Tuning a nanobody against a YlxR family protein

The target was a YlxR family protein from Actinomycetaceae: MVRTCVGCSRRALRADLIRVVVSKDGVCTVDPTSAQPGRGAWIHPDPTCIETARKRRAFQRALSCEDDIDAHMWDQLGQVASSRAHSALVE

The starting nanobody, numbered sequentially along its chain, was: QWQLVESGGGLVQAGGSLRLSCTASGFTISNDANGWYRQTAGNEREWVAFISSGRLIWYADSVKGRFTISRDNAKNTVYLQMNSLKPEDTAVYYCATLGPRGDTVPVYWGQGTPVTVSS

Here is the predicted structure of the unmutated complex.
């Protein structure tokens, strides 16, 4: 199954992407296991994709998140990216 | 026109150090996010270290504690200090930066600088 990365707009296998979900209150949070209910968007575990999404407000556009996404969410994305991107290539 | 120029690569023995430099022209580094990627033959380019416009710094787990990214705004230059190098760090290293807001080309890449770590 494939999804489109909201950072780079390229298609990738869902297993290669990080899911972000939106609550009914409009709060966007990282869903690292892809198990949380609700609407989701997908992004590469790659700082360039993450930073592009931040600058261009990609999650706000895709999920209707509140205007100011918490800095904690961006930190979480970076932490997942640090552990997945290189480890996946090595493994 | 936007340009990134990498330098500082070369051949080094395992346990050694190298410092890579990436100088930007056509934009101010502190206004954008910058990072280092690397690529080995037959593999996808992987990210290594990244510094955001807001000074957040990320490292891939494989290089944490050994590599340090920094920025010198006066020289419009981003650095990658690579210490305790291992043979698996052998790759072509690329500098990357996000383009300005509204640009249809979101990421600019340098030409790459090869790094070889011999055992």
């Amino acid at each position: 199954m494939v999804r489109t990365c909201v950072g780079c707009s390229r298609r990738a296998l869902r297993a290669d992407l990080i899911r972000v979900v939106v609550s009914k209150d409009g709060v966007c949070t990282v869903d690292p296991t892809s198990a949380q209910p609700g609407r989701g968007a997908w992004i590469h575990p790659d700082p360039t994709c993450i930073e592009t999404a931040r600058k261009r407000r990609a999650f706000q556009r895709a999920l209707s998140c509140e205007d100011d996404i918490d800095a904690h969410m961006w930190d979480q994305l970076g932490q997942v990216a640090s552990s997945r991107a290189h480890s996946a290539l090595v493994e | 026109q936007w340009q990134l120029v990498e330098s500082g690569g070369g051949l080094v023995q395992a346990g050694g150090s190298l410092r890579l430099s990436c100088t930007a022209s056509g934009f101010t580094i502190s206004n954008d996010a910058n990072g280092w990627y690397r690529q080995t033959a037959g593999n996808e380019r992987e990210w290594v270290a990244f510094i955001s416009s807001g000074r957040l710094i990320w490292y891939a787990d494989s290089v944490k504690g050994r590599f340090t990214i920094s920025r010198d705004n006066a020289k419009n230059t981003v650095y990658l200090q690579m210490n305790s190098l291992k043979p698996e760090d052998t790759a072509v290293y690329y500098c990357a930066t996000l383009g300005p807001r509204g640009d249809t080309v979101p990421v600019y890449w340098g030409q790459g600088t090869p790094v070889t770590v011999s055992s």

All structures and outcomes here were predicted by a model rather than measured, and real binding may differ.

The first mutant put histidine in place of Phe50 and arginine in place of Leu56, both in the nanobody's CDR2. Phe50 had rested against the target's Pro47 and Glu51, while Leu56 only grazed its Asp75. Predicted affinity was far lower, and the mutant could not be placed reliably on the target. Losing a nonpolar ring beside Pro47 may have hurt, but the two swaps could not be judged separately. The starting design remained the baseline.

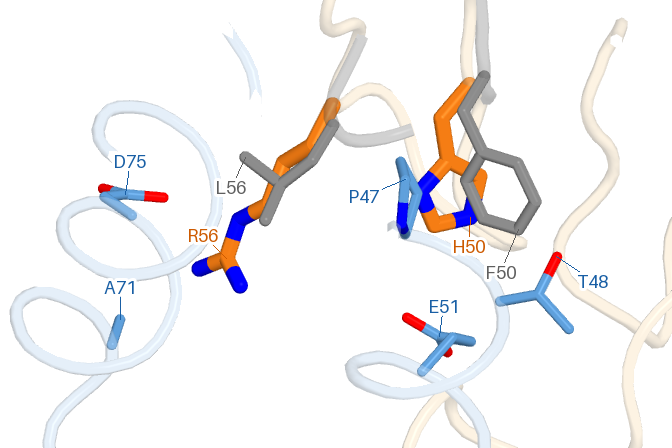
Histidine at 50 and arginine at 56, overlaid on the earlier pose near target Pro47, Glu51 and Asp75, with old side chains gray, new ones orange and target residues blue. Only one of the repeated predictions is pictured each time, with dashes for its possible hydrogen bonds; a bond that most other predictions lack is treated as absent in the text.

Next came valine in place of Leu98, a CDR3 residue that lay against the target's Glu51. This was a far better predicted binder and became the baseline. Val98 touched both Thr48 and Glu51 on the target and made a backbone hydrogen bond to its Lys55. The nanobody's Tyr37, Leu56 and Val105 gained packing against target Thr48, Asp75 and Thr52, respectively, although hydrogen bonds to target Arg54 and Arg56 were lost. The shorter side chain probably let the two surfaces settle closer together.

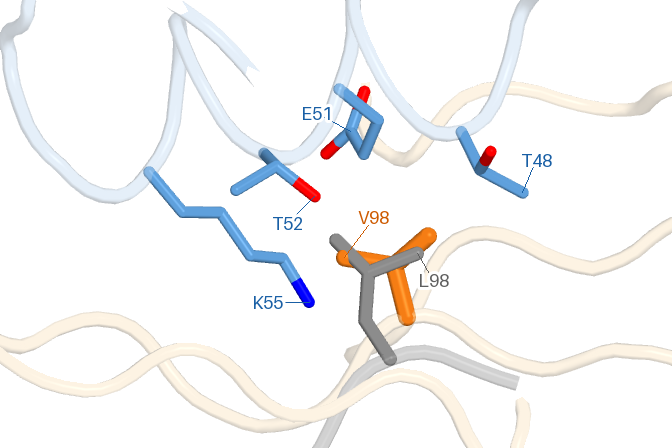
Valine in place of Leu98, with target Thr48, Glu51, Thr52 and Lys55.

Asparagine then went in place of Val98, changing the side chain that met the target's Thr48 and Glu51. The mutant was far inferior by the score, and no dependable binding arrangement emerged. Asparagine is close to valine in size, so polarity was the likely problem: an amide is costly to bury without well-placed hydrogen bond partners.

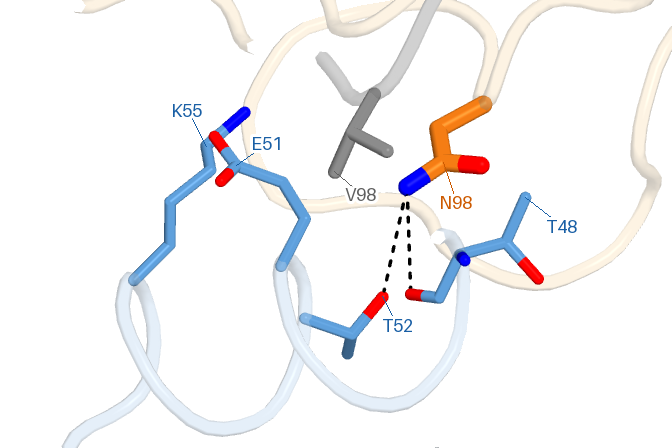
Asparagine in place of Val98, with target Thr48, Glu51, Thr52 and Lys55.

A double swap in CDR3 put glutamate in place of Pro100 and asparagine in place of Pro106. The first proline had brushed the target's Lys55, and the second had no lasting contact. Predicted affinity was higher, and both swaps joined the baseline. Neither new residue did more at the interface than its predecessor, but Val98 now also reached target Thr52 and Lys55, and Val105 gained a backbone hydrogen bond to target Arg56. Proline restricts the backbone, so removing one or both may have let the loop fit better.

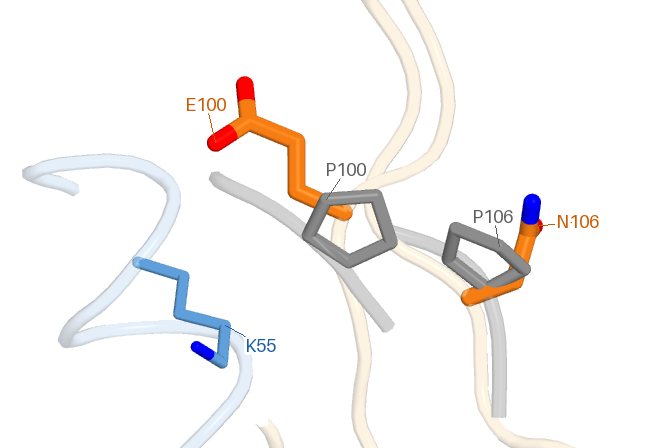
Glutamate at 100 and asparagine at 106, with target Lys55.

In CDR2, methionine was tried in place of Leu56, which by now leaned on the target's Asp75. Predicted affinity hardly moved, and leucine stayed. Methionine made the same contact, suggesting that either flexible, nonpolar side chain could do this job.

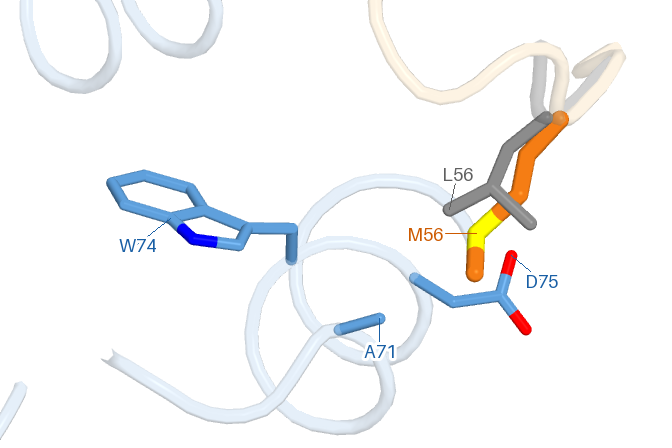
Methionine in place of Leu56, with target Ala71, Trp74 and Asp75.

Another mutant carried histidine in place of Val107, a CDR3 residue that sat against the target's Thr48. It was a poorer predicted binder. His107 kept that contact and added a hydrogen bond to target Thr52, and the nanobody's Trp47 gained one to the backbone of target Pro45. However, its Tyr37 and Phe50 lost their packing against Thr48, and its Asn31 lost a backbone hydrogen bond to target Lys55. The larger ring seemed to disturb the fit around Thr48 more than the new bonds could repay.

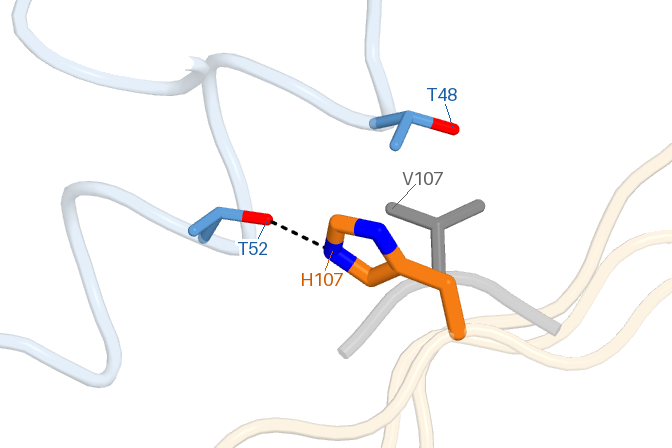
Histidine in place of Val107, with target Thr48 and Thr52.

Histidine in place of Ala33 in CDR1 was paired with glutamate in place of Gly99 in CDR3. Ala33 had nestled against the target's Glu51, while Gly99 only skimmed its Lys55. By the score this mutant was far inferior, and the model found no convincing way to seat it. A bulky ring at 33 could plausibly have collided with Glu51, though neither swap was tested alone.

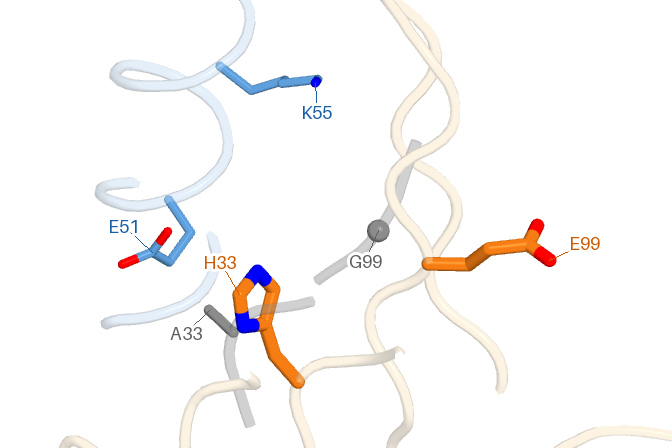
Histidine at 33 and glutamate at 99, with target Glu51 and Lys55.

The next mutant combined histidine in place of Tyr59 with histidine in place of Val107. In the baseline, Tyr59 of CDR2 made a backbone hydrogen bond to the target's Ser82, and Val107 touched its Thr48. Predicted affinity was lower. His59 kept the backbone bond, which needs no particular side chain, while His107 again bonded to target Thr52, with the same losses at target Thr48 and Lys55. Since His107 had been unfavorable alone, it was the likelier cause.

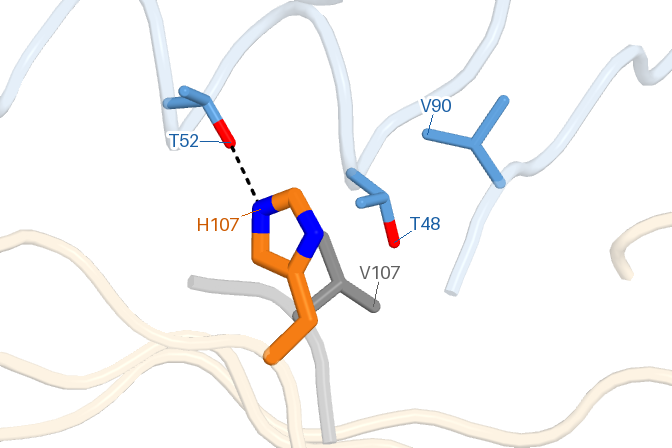
Histidine in place of Val107, with target Thr48, Thr52 and Val90.

Histidine in place of Gly99 changed a CDR3 residue that had only a glancing contact with the target's Lys55. The mutant was level with the baseline by the score and was not kept. His99 found no stable partner, and neighboring Val98 lost its contact with target Thr52. The added bulk probably pointed away from the interface.

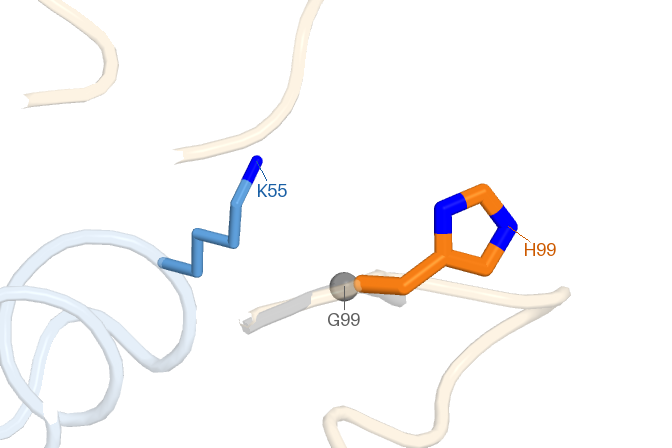
Histidine in place of Gly99, with target Lys55.

Alanine was then put in place of Ser53, a CDR2 residue that bonded to the target's Glu51 through both its backbone and its hydroxyl. This was a comparable predicted binder, so serine remained. Ala53 retained only the backbone hydrogen bond, and Val98 slipped off target Lys55. The hydroxyl apparently added little, perhaps because water could satisfy Glu51 about as well.

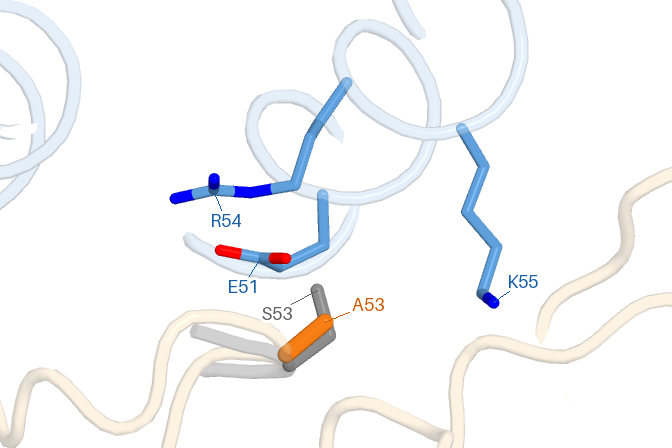
Alanine in place of Ser53, with target Glu51, Arg54 and Lys55.

Back in CDR3, histidine went in place of Val98, which in the baseline touched the target's Thr48, Glu51, Thr52 and Lys55. The result was a far poorer predicted binder. His98 still met the first three and formed hydrogen bonds to Thr52 and the Thr48 backbone. Despite some gains elsewhere, the nanobody's Tyr37 lost its own bond to that backbone and its packing against target Asp46, and Asn31 lost its bond to target Lys55. With leucine, asparagine and histidine all trailing valine, this site appeared to need a side chain both small and nonpolar.

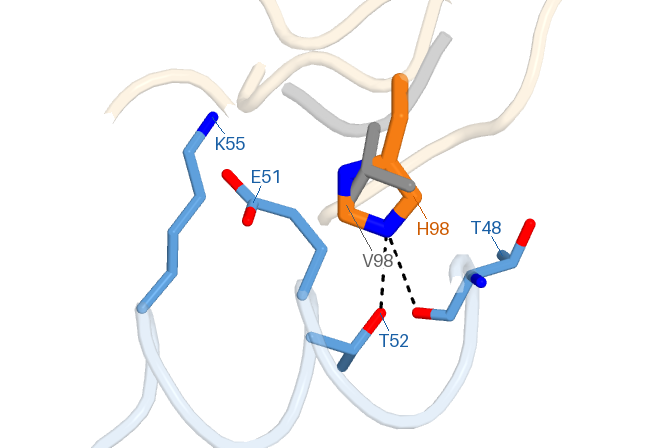
Histidine in place of Val98, with target Thr48, Glu51, Thr52 and Lys55.

Aspartate in place of Gly99 brought a negative charge to the position that grazed the target's Lys55. Predicted affinity was about the same, and glycine was retained. Asp99 formed no salt bridge or other steady contact, while the links from Asn31 to target Lys55 and from Val98 to target Thr52 dropped out. Tolerance of both histidine and aspartate here hinted that His33 had been the greater burden in the earlier double swap.

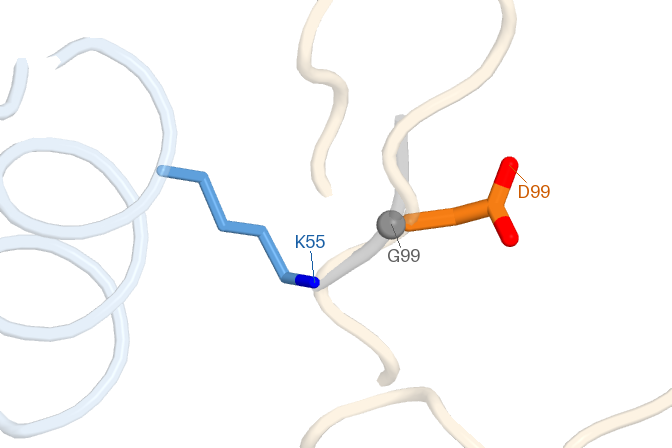
Aspartate in place of Gly99, with target Lys55.

Two CDR2 swaps followed, glutamine in place of Gly54 and tyrosine in place of Trp58. Gly54 had scarcely reached the target's Arg54, whereas Trp58 spanned its Pro47, Ile50 and Gly78 and donated a hydrogen bond to its Asp75. The pair was inferior by the score. Gln54 lay against Arg54, but Tyr58 held on to Gly78 alone. The smaller footprint at 58 looked like the more probable cause.

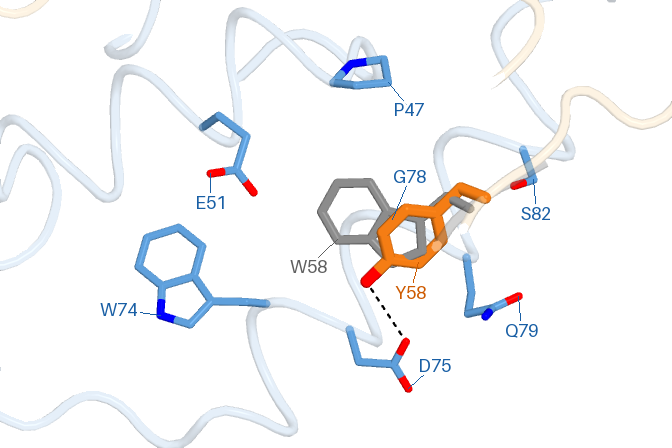
Tyrosine in place of Trp58, with target Pro47, Asp75 and Gly78.

In CDR1, aspartate was tried in place of Asn31, whose backbone made a hydrogen bond to the target's Lys55. There was no real change in predicted affinity, and the baseline stood. Asp31 made the same backbone bond, and its charge seemed to find no use.

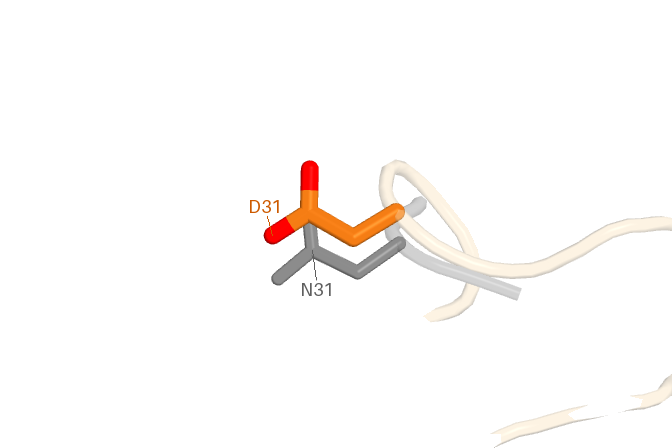
Aspartate in place of Asn31, with no target residue near enough to show.

Asparagine in place of Ser53 revisited the CDR2 residue with backbone and side chain bonds to the target's Glu51. It was on a par with the baseline by the score and was not adopted. As with alanine, only the backbone bond survived, and Val98 lost touch with target Lys55. The choice of side chain again appeared to matter little.

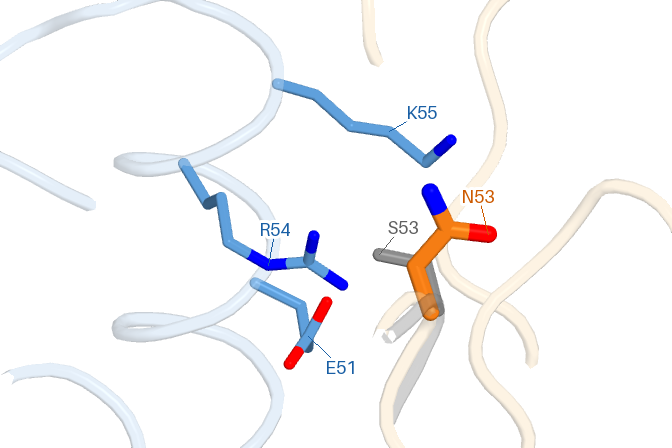
Asparagine in place of Ser53, with target Glu51, Arg54 and Lys55.

Tyrosine in place of Trp58 was also tested alone, replacing the ring that contacted the target's Pro47, Ile50, Asp75 and Gly78. Predicted affinity was lower. Tyr58 again touched only Gly78, so this swap could account for the earlier pair's decline. Tryptophan probably suited the site because its fused rings covered more nonpolar surface while its ring NH reached Asp75.

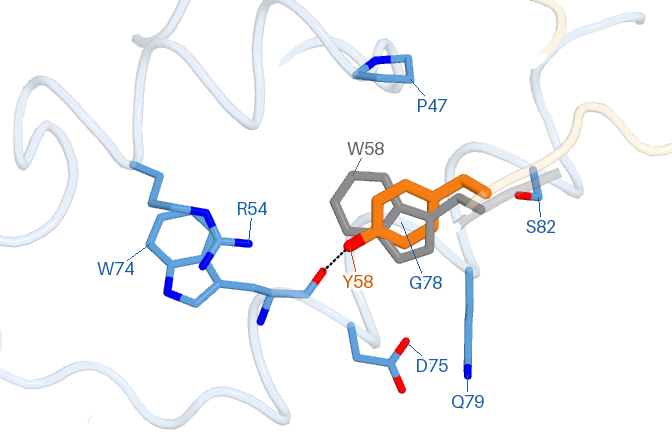
Tyrosine in place of Trp58, with target Pro47, Trp74, Asp75 and Gly78.

Glycine in place of Ala33 removed the CDR1 methyl group that pressed on the target's Glu51. This made a better predicted binder, which became the baseline. Gly33 formed a backbone hydrogen bond to Glu51. The nanobody's Phe50 shifted from target Thr48 to Glu51, its Ser53 bonded to target Arg54 and its Leu56 reached target Trp74, though Val98 let go of target Lys55. Even a methyl group may have held Glu51 away from the backbone, which would also fit the result for the mutant containing His33.

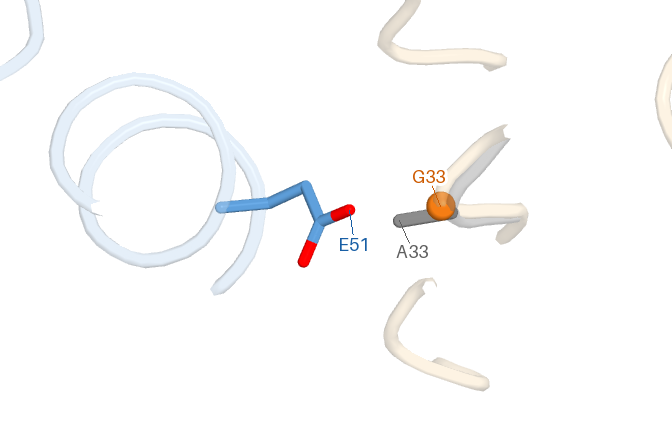
Glycine in place of Ala33, with target Glu51.

Next door, asparagine went in place of Asp32, which in this baseline made only faint contact with the target's Glu51 and Lys55. Predicted affinity was essentially unchanged, and aspartate stayed. Asn32 was just as loosely engaged. Asp32 had formed a salt bridge with Lys55 in the starting design, but with that already gone, its charge seemed dispensable.

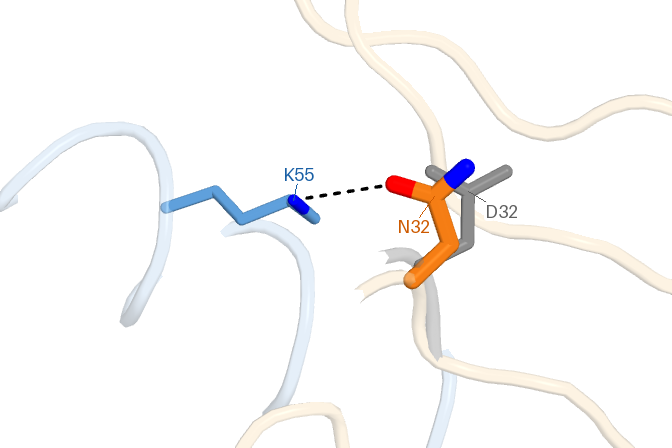
Asparagine in place of Asp32, with target Lys55.

The best design overall carried Gly33, Val98, Glu100 and Asn106. It was a far better predicted binder than the starting nanobody, with a confidently modelled interface, and its sequence was: QWQLVESGGGLVQAGGSLRLSCTASGFTISNDGNGWYRQTAGNEREWVAFISSGRLIWYADSVKGRFTISRDNAKNTVYLQMNSLKPEDTAVYYCATVGERGDTVNVYWGQGTPVTVSS

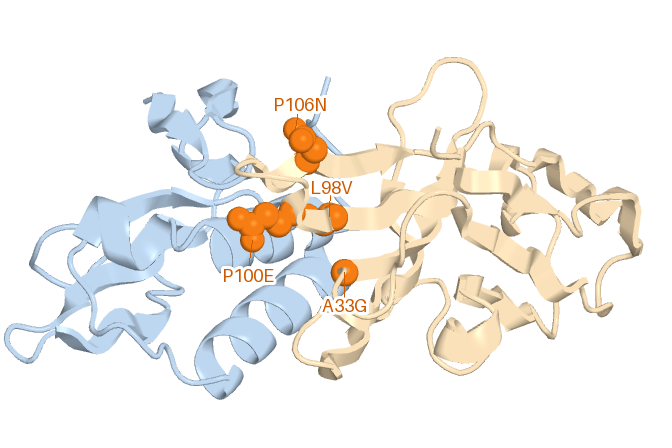
The final complex, with the target pale blue, the nanobody pale orange and the side chains that differ from the start as orange spheres.

Against this target, the predictions favored a close fit along the helix bearing Thr48, Glu51, Thr52 and Lys55. On the nanobody, that meant a compact, nonpolar valine at 98, valine over histidine at 107, and glycine at 33, where the backbone could meet target Glu51. They also favored glutamate at 100 and asparagine at 106 over the two prolines, a change tested only as a pair, with Val105 lying against target Thr52, Lys55 and Arg56.

Aromatic residues carried much of the remaining modelled interface. Tryptophan was preferred to tyrosine at 58, where it stretched from target Pro47 and Ile50 to Asp75 and Gly78. The nanobody's Phe50 and Trp47 also met target Pro47, and its Tyr37 bonded to target Asp46 and Thr48, although none of these three was swapped alone. Nanobody positions 31, 32, 53, 56 and 99 accepted the single swaps tried without gain. The predictions argued against bulky or polar side chains at 98, added bulk at 33 or 107, a smaller ring at 58, and new hydrogen bonds that came at the expense of neighboring packing.